Biochemist: The target is a bacterial N-acetyltransferase domain-containing protein: MPVVARMIRLDYFTPADFSQLIAWIDSPHLLMNWSGPMFNFPLTPDKLEWYLQDTNQLGESDVFIFKAVDTTTETVVGHISLGSLSQKNSAARISRVFIAPEQRGRGLARRMLTEALRFGFEQLKLHRIDLGVYDFNEAAIRAYTRAGMQQEGCSRDILRYEGEYWSLIEMSMLDHEWRTLHPQG

The starting design is a 64-residue minibinder: MLAPYQLYKLLRKARKYYDRDADEEFKKILKILFIGLKDYDKNYFVRMIRREAEQLRPAFKAQQ

Here is the predicted structure of the unmutated complex.
């Protein structure tokens, strides 16, 4: 039986990845779009050391932070996190999704999200995974919809940034919806 | 006065205690967290922390 090759692999984010992420997130607007108010500009190694505290320990941590690797070139093409893990509610939230600008237009955001969903639904055995996306990120919204996420609300004018208000679209996916799209036998 | 990142770490700890059914530790941490949050009325990161902490408040009350 042939194994379907995955174009994207998620590896744990480590300090060796800091300089690339810092170089990618090179403006205050991009930082706010990527992380919301969690970070102030600029990103620095010490802020990213804080970001990694108590993460990436399977069976223990409530936050998992990944780099996305293109398996055909072995290059890092993106970043994604899965946090706010609750075993009691079998739920978590995807945050801080980023695809390198030179890699866009290849469907990589959808593929990277699919691998994060696979980790949450298949490895962590979650029931629900959700995310927020600012309403002006139209390509991301399309990619998340194609990955099987459903819009369930909008936090209107949740963030004031440089005199403008940003609204956050809330999207989610449930484990039975994941299994319908990804039957395992 | 706790720094914003310390408030975030308290939120993560409160979630951990809630998940483990460690009710006394959960109540202590959540109380400390809400007290610290009152020191910040204009900090965007603290507002995010407060919003997420409020999601835990019904669980705190449901234990009565």
């Amino acid at each position: 039986m042939p194994v379907v090759a995955r174009m994207i692999r998620l590896d744990y984010f480590t300090p060796a990845d800091f300089s690339q992420l810092i170089a990618w997130i090179d403006s205050p607007h991009l930082l706010m779009n990527w992380s919301g108010p969690m970070f102030n500009f600029p990103l620095t190694p010490d802020k990213l050391e804080w970001y990694l505290q108590d993460t990436n320990q399977l069976g223990e941590s409530d936050v998992f932070i990944f780099k996305a690797v293109d398996t055909t070139t072995e290059t890092v093409v993106g970043h994604i996190s899965l946090g706010s893990l609750s075993q009691k509610n079998s739920a978590a939230r995807i945050s801080r999704v980023f695809i390198a600008p030179e890699q866009r237009g290849r469907g990589l955001a959808r593929r990277m999200l699919t691998e994060a969903l696979r980790f949450g639904f298949e490895q962590l055995k979650l029931h629900r995974i959700d995310l927020g996306v600012y309403d002006f990120n139209e390509a991301a919204i399309r990619a998340y919809t194609r990955a099987g996420m459903q819009q369930e609300g909008c936090s209107r004018d949740i963030l004031r940034y440089e005199g403008e208000y940003w609204s956050l679209i809330e999207m989610s996916m449930l484990d039975h919806e994941w299994r319908t799209l990804h039957p395992q036998g | 006065m706790l720094a914003p990142y310390q408030l975030y770490k308290l939120l993560r700890k409160a979630r951990k205690y809630y998940d483990r059914d460690a009710d006394e530790e959960f109540k202590k941490i959540l109380k400390i967290l809400f007290i610290g949050l009152k020191d910040y009325d204009k900090n965007y990161f603290v507002r995010m922390i407060r919003r997420e902490a409020e999601q835990l408040r019904p669980a705190f009350k449901a234990q009565q």

How does it sit?

Structural biologist: The structures and binding effects here are all predictions, not measurements. The binder's first helix runs from Tyr5, against target Trp50, past Arg12, paired with target Asp62, to Asp19, at the target's Ser86–Lys88 loop. Its third helix rests Tyr44, Phe45 and Met48 on target Pro37.

Biochemist: Take A22D+R51I. Binder Ala22 has no steady contact, and Arg51 grazes target Ile158. Is binding preserved?

Structural biologist: No, predicted binding is reduced, with no reliable pose. Neither old residue contributed much contact, so the interface doesn't explain the loss. The starting design remains the parent, our best so far.

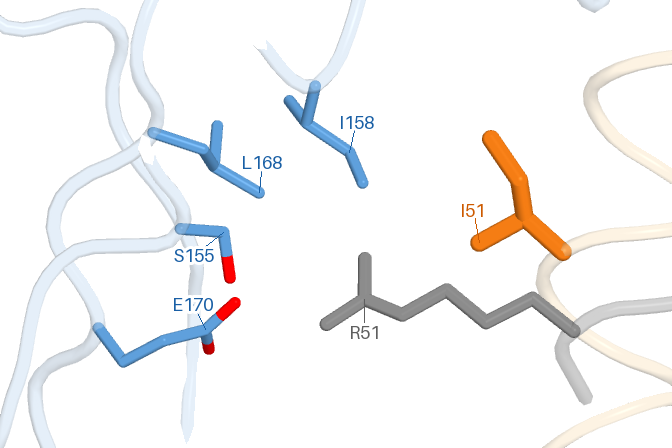
R51I near target Ile158 and Leu168, with the old side chain gray, the new one orange and target residues blue. Each close-up shows one of several predicted models, with close polar atoms joined by dashes; the discussion ignores those that don't recur across predictions.

Biochemist: In D19T+R20V+E52D, Asp19 hydrogen-bonds to target Ser86 and the Gln87 and Lys88 backbone, Arg20 brushes target Glu60, and Glu52 has no steady partner. Is that tolerated?

Structural biologist: No, predicted affinity falls sharply, and no convincing pose emerges. Threonine may be unable to replace aspartate's hydrogen bonds to that loop, though three residues change together.

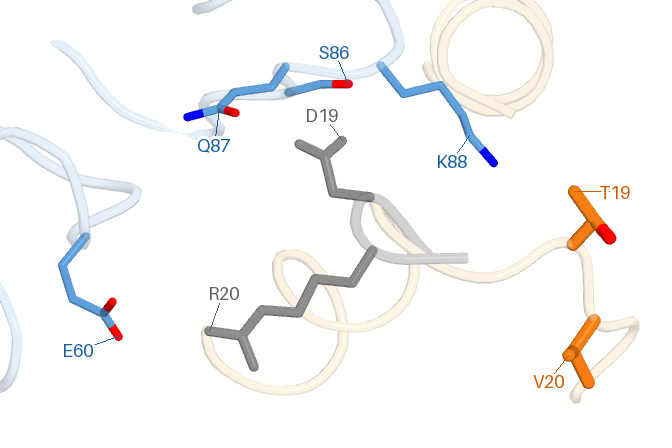
D19T+R20V, overlaid on the parent's pose, near target Glu60, Ser86, Gln87 and Lys88.

Biochemist: For K16V+E52R, Lys16 only skims target Glu60, and Glu52 is unengaged. Stronger binder, weaker, or no change?

Structural biologist: Much weaker in the prediction, with no dependable placement. The old contacts offer little explanation, although valine is a poor helix former and arginine reverses the charge at 52.

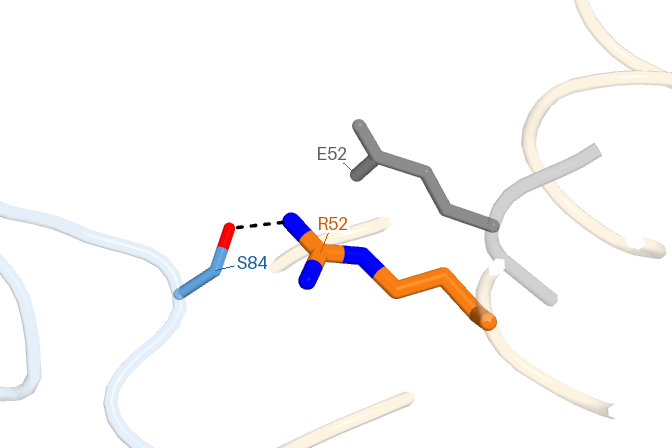
E52R near target Ser84.

Biochemist: Would K9Y+K16M+L33I mature affinity? Lys9 hydrogen-bonds to target Gln53, Lys16 has that glancing contact with Glu60, and Leu33, in the second helix, has none.

Structural biologist: Yes, predicted affinity rises greatly, making this the parent. Tyr9 packs against target Trp50 and Gln53 and hydrogen-bonds to Asp54. Met16 lies against target Asp62, while Ile33 stays off the interface. Binder Tyr5 gains a backbone hydrogen bond to target Met38, though Arg15 loses its bond to target Ser84. Tyrosine plausibly suits a patch offering both an aromatic face and a polar partner, but its share isn't isolated.

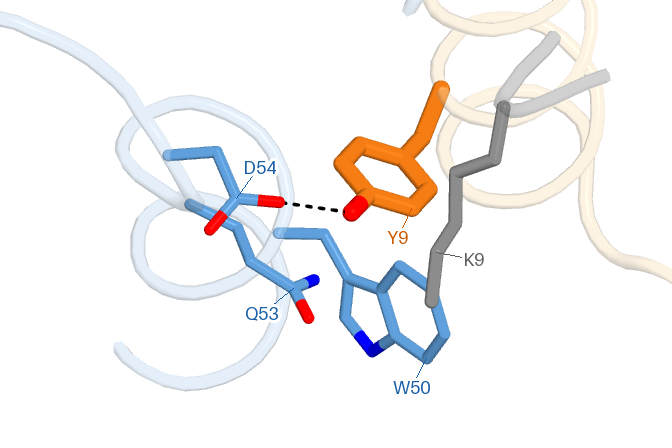
K9Y with target Trp50, Gln53 and Asp54.

Biochemist: Gln6 now leans on target Trp50, and Asp19 still holds the Ser86 loop. Does binding survive Q6S+D19V?

Structural biologist: No, modelled binding is greatly reduced, and the pose is uncertain. Valine's side chain cannot hydrogen-bond, and serine may be too short to reach the tryptophan.

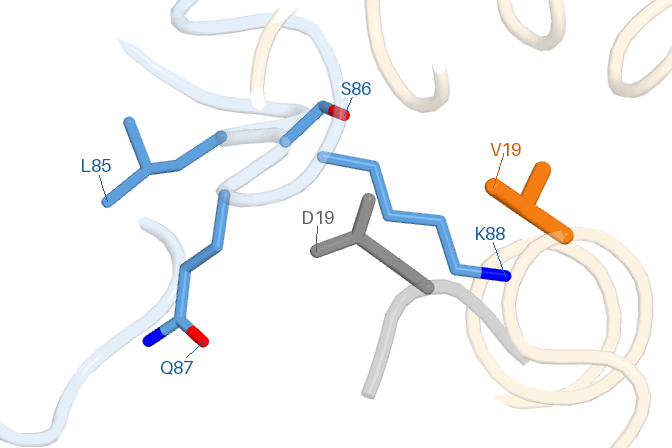
D19V, overlaid on the parent's pose, beside target Leu85 through Lys88.

Biochemist: Arg12 forms a salt bridge with target Asp62, contacts Val63 and bonds to the Gln53 and Asp54 backbone. Asp19 is as before. Is R12I+D19E tolerated?

Structural biologist: No, much of the predicted affinity is lost, along with any trustworthy pose. Isoleucine offers neither arginine's charge nor its hydrogen-bond donors. Glutamate keeps the charge at 19, but may overshoot the loop.

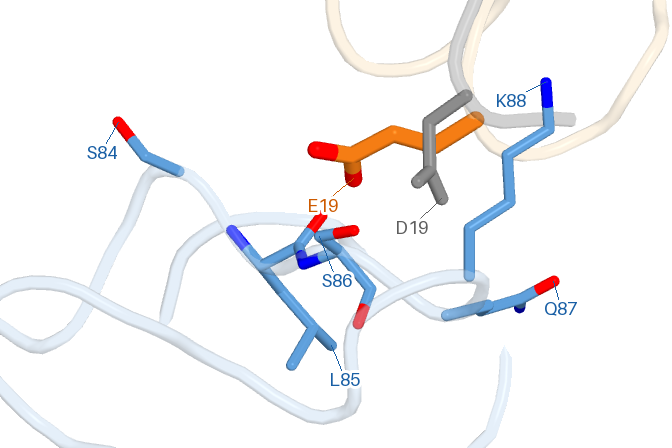
D19E, overlaid on the parent's pose, beside target Ser84 through Lys88.

Biochemist: Y5F+Y9S+R12S changes Arg12, Tyr9 with its Trp50 and Asp54 contacts, and Tyr5, which nestles against target Phe39, Lys47 and Trp50. Which bin?

Structural biologist: A far weaker predicted binder, without a settled pose. The serines probably give up too much packing and polar reach. Phenylalanine keeps the ring at 5, and its own effect can't be separated.

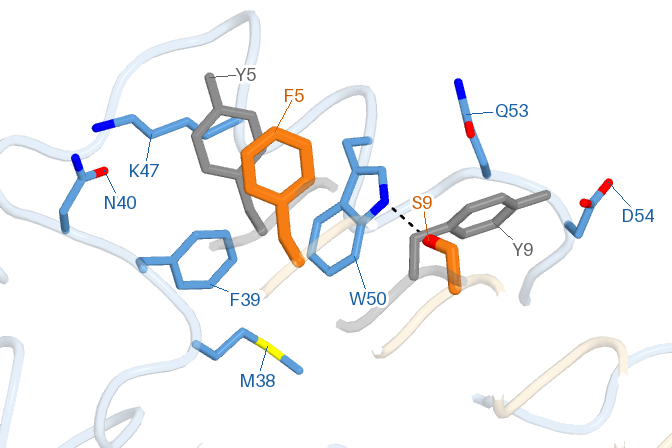
Y5F+Y9S near target Phe39, Lys47, Trp50, Gln53 and Asp54.

Biochemist: Pro4 touches target Asn40, Arg20 bonds to the target's Glu60 backbone, and Met48 covers target Pro37 and Leu159. Is P4V+R20S+M48E affinity-maturing?

Structural biologist: No, computed affinity stays about flat, so the parent stands. Val4 meets target Met38, while Ser20 and Glu48 have no lasting contacts. Binder Tyr44 and Phe45 pick up target Tyr165 and Met32, respectively, perhaps compensating.

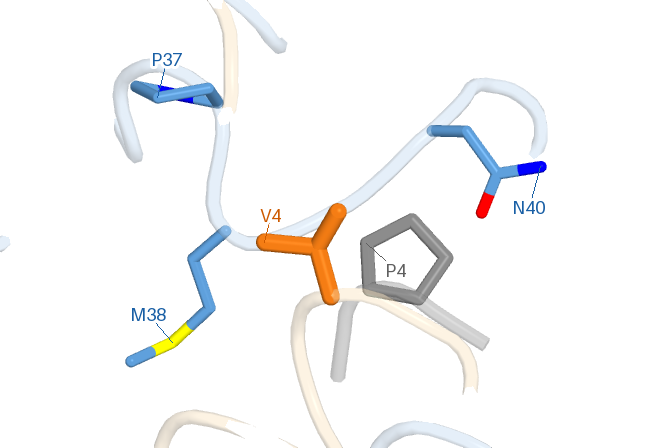
P4V near target Pro37, Met38 and Asn40.

Biochemist: Lys13 forms a salt bridge with target Asp54. Tyr44 lies against target Leu159 and Arg160, bonding to the latter's backbone. Is binding preserved in K13Y+Y44S?

Structural biologist: No, it's predicted to drop steeply, with no reliable pose. Losing the salt bridge or the ring's packing could be responsible.

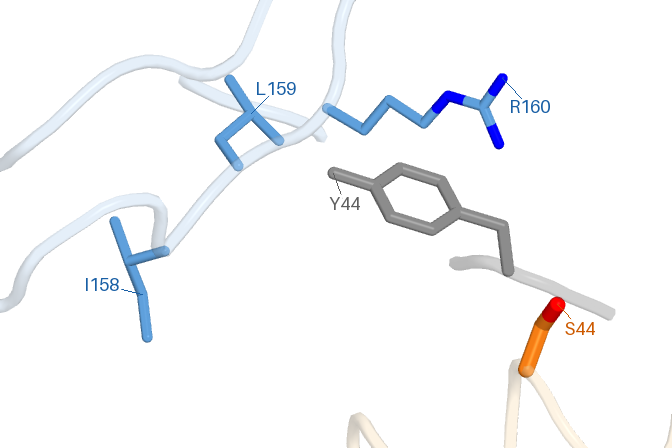
Y44S, overlaid on the parent's pose, near target Ile158, Leu159 and Arg160.

Biochemist: Y5E+K13Y+R51Y replaces Tyr5 beside target Trp50, Lys13 opposite target Asp54, and the currently unengaged Arg51. Is it tolerated?

Structural biologist: No, expected affinity falls heavily, and the binder can't be placed with confidence. Glutamate seems ill suited to the aromatic neighbors of position 5, and the charge at 13 is gone again.

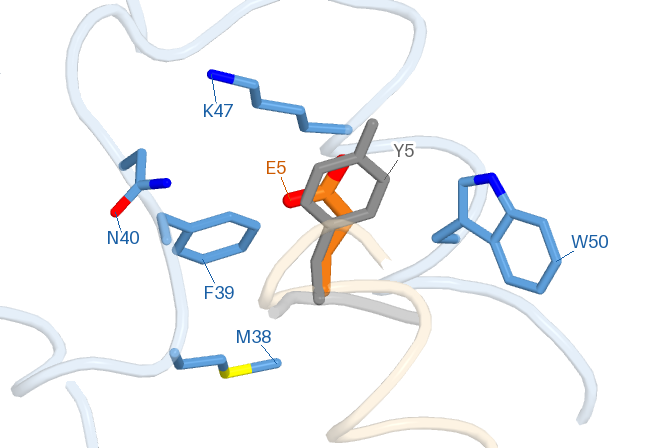
Y5E near target Met38, Phe39, Lys47 and Trp50.

Biochemist: In R51I+E54I, neither binder Arg51 nor Glu54, in the following loop, has a steady contact. Stronger, weaker or unchanged?

Structural biologist: Stronger, by prediction, and it becomes the parent. Ile51 packs against target Pro37, Ile158 and Leu159, a nonpolar patch that should suit it, while Ile54 makes no lasting contact. Binder Tyr8 gains a hydrogen bond to target Arg96. R51I fared worse alongside A22D in the starting design, so any benefit appears to depend on context.

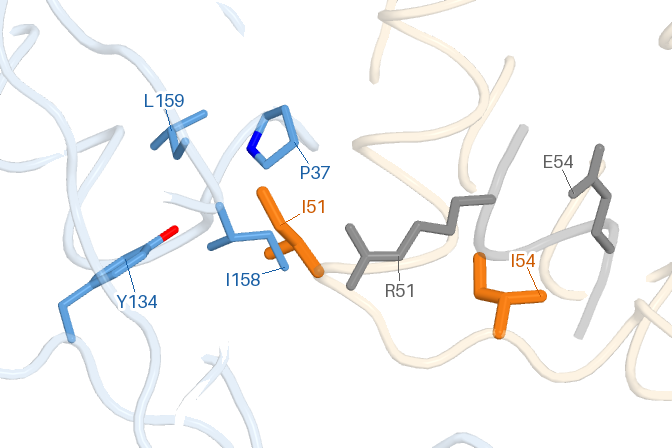
R51I+E54I near target Pro37, Tyr134, Ile158 and Leu159, with the previous binder overlaid on the new pose.

Biochemist: Tyr44 now rests on target Pro37 and bonds to its backbone, while Lys42 has no partner. Would K42R+Y44I mature affinity?

Structural biologist: No, predicted affinity is roughly level, and we keep the parent. Neither new residue engages the target steadily, but binder Arg47 reaches Pro37. The ring at 44 looks dispensable here.

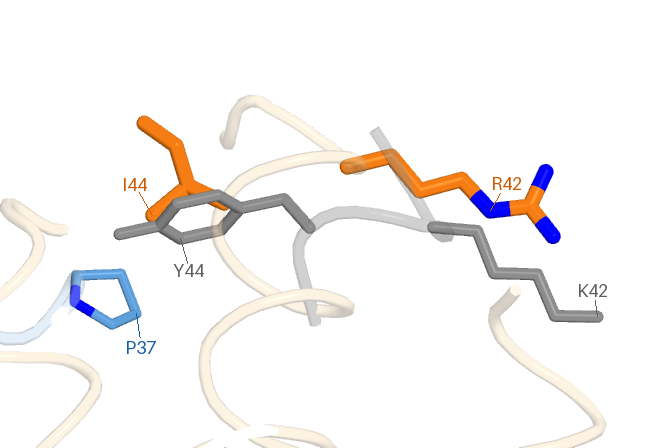
K42R+Y44I near target Pro37.

Biochemist: Glu52 now forms a salt bridge with target Arg96, and Lys13 keeps its own with target Asp54. Is binding preserved in K13V+E52K?

Structural biologist: No, modelled binding is much reduced. Neither new residue finds a partner, and binder Asp19 loses its bond to target Ser86. Removing both salt bridges is the likely cost, and Lys52 may also be repelled by Arg96.

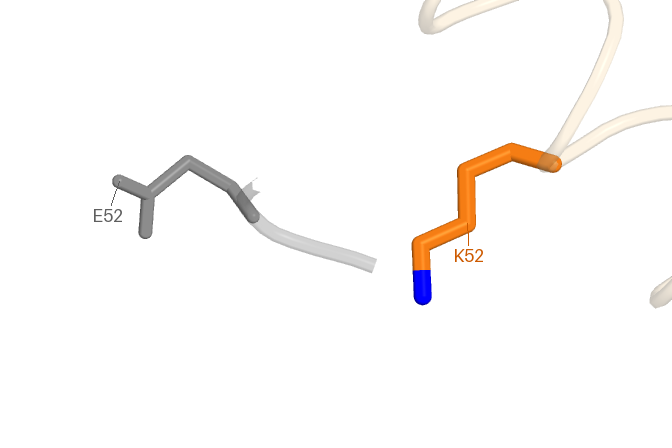
E52K, with the parent overlaid on the variant's pose and no target residue near enough to draw.

Biochemist: Arg15 contacts target Ser84 and bonds to the Leu85 backbone, Tyr44 sits on target Pro37, and Ala53 touches target Arg93. Is R15L+Y44E+A53G tolerated?

Structural biologist: Yes, and predicted affinity even improves, so this is the new parent. Leu15 has no steady contact, Glu44 just brushes Pro37, and Gly53 grazes Arg93. Binder Glu52 gains a backbone hydrogen bond to Arg93. Glycine's flexibility might permit that, but the contacts explain the gain poorly.

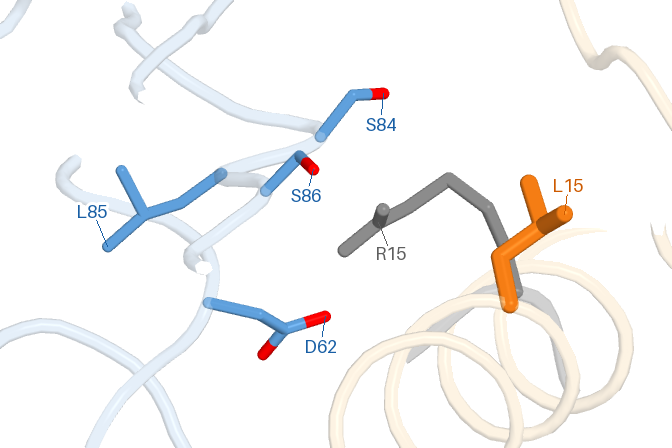
R15L near target Asp62, Ser84, Leu85 and Ser86.

Biochemist: Arg20 contacts target Glu60 and Gln87, and Arg50 lies on target Ile158. Ile51 covers its nonpolar patch and makes a backbone bond to target Arg93. Where does R20L+R50Y+I51P fall?

Structural biologist: Among the much weaker predicted binders. Leu20 hardly reaches Gln87, though Tyr50 bonds to target Ser155 and contacts Ile158 and Leu168. Pro51 keeps the backbone bond but loses the packing, and may distort the helix. That probably outweighs the tyrosine's additions.

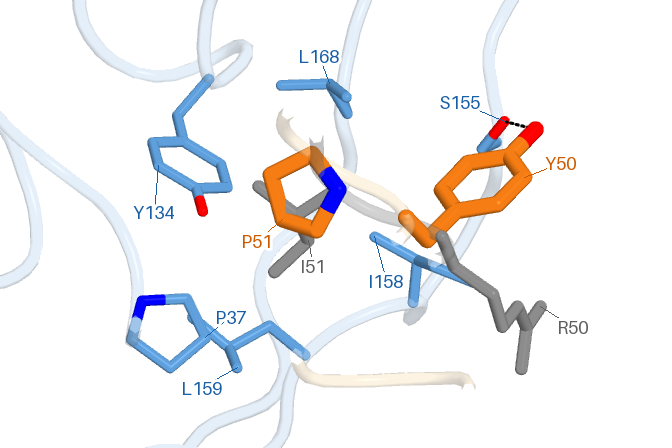
R50Y+I51P near target Pro37, Ser155, Ile158, Leu159 and Leu168.

Biochemist: Y5D+K13H+I51D replaces Tyr5 at target Trp50, Lys13 at Asp54, and Ile51 at Pro37, Ile158 and Leu159. Is it affinity-maturing?

Structural biologist: No, it severely erodes computed affinity and leaves no credible pose. Aspartates at largely nonpolar sites would be costly to strip of water, and mostly neutral histidine is a doubtful substitute for lysine.

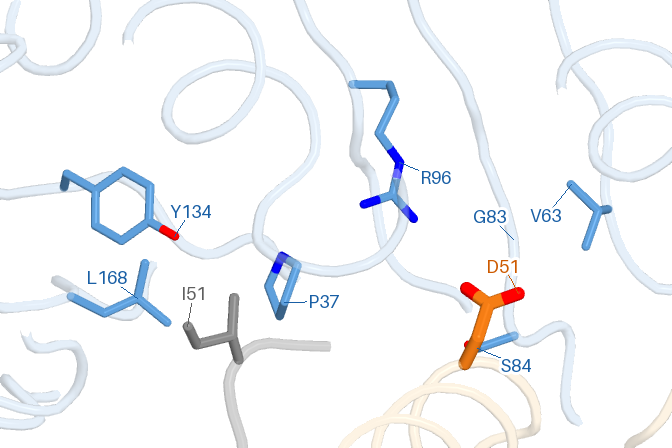
I51D, overlaid on the parent's pose, near target Pro37, Arg96, Tyr134 and Leu168.

Biochemist: Tyr8 packs against target Met38 and bonds to Arg96. Asp21 pairs with target Lys88, and Glu52 with Arg96. Is binding preserved in Y8L+D21N+E52L?

Structural biologist: Yes, essentially preserved in the prediction, and the parent stays. Leu8 retains Met38, Asn21 only skims Lys88, and Leu52 settles against target Pro37 and Met38. New nonpolar packing may offset the lost polar bonds.

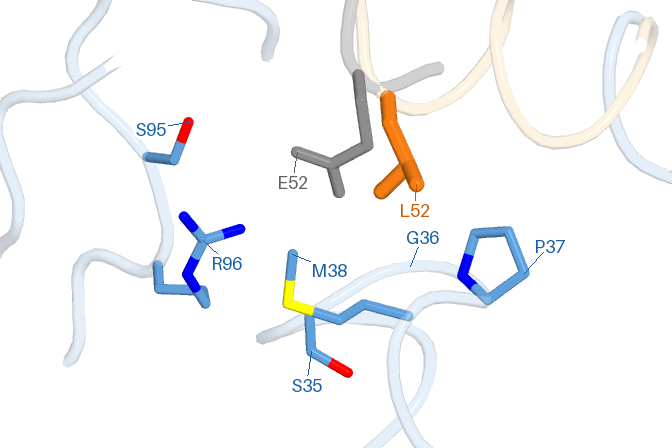
E52L near target Pro37, Met38 and Arg96.

Biochemist: Which design is best overall?

Structural biologist: The one carrying K9Y+R15L+K16M+L33I+Y44E+R51I+A53G+E54I, predicted to bind far better than the start, with a confidently modelled interface: MLAPYQLYYLLRKALMYYDRDADEEFKKILKIIFIGLKDYDKNEFVRMIRIEGIQLRPAFKAQQ

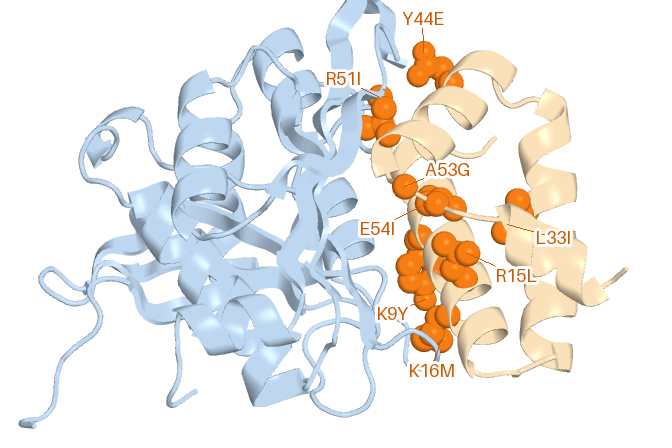
The final complex, with the target pale blue, the binder pale orange and side chains that differ from the start as orange spheres.

Biochemist: So what does this target want?

Structural biologist: The predictions favor aromatic residues at binder positions 5 and 9 around target Trp50, positive Arg12 and Lys13 facing target Asp62 and Asp54, and a short hydrogen-bond acceptor, Asp19, at the Ser86 loop. Met16 adds packing against Asp62. On the third helix, they favor a branched nonpolar residue at 51 over target Pro37, Ile158 and Leu159. Binder position 52 can pair glutamate with target Arg96 or pack a leucine nearby, while 15 and 44 need not keep their original side chains.

They argue against acids at 5 or 51, proline at 51, a positive charge at 52, and giving up Tyr9, Arg12, Lys13 or Asp19. Because every design combines swaps, these preferences are inferred from patterns rather than established one residue at a time.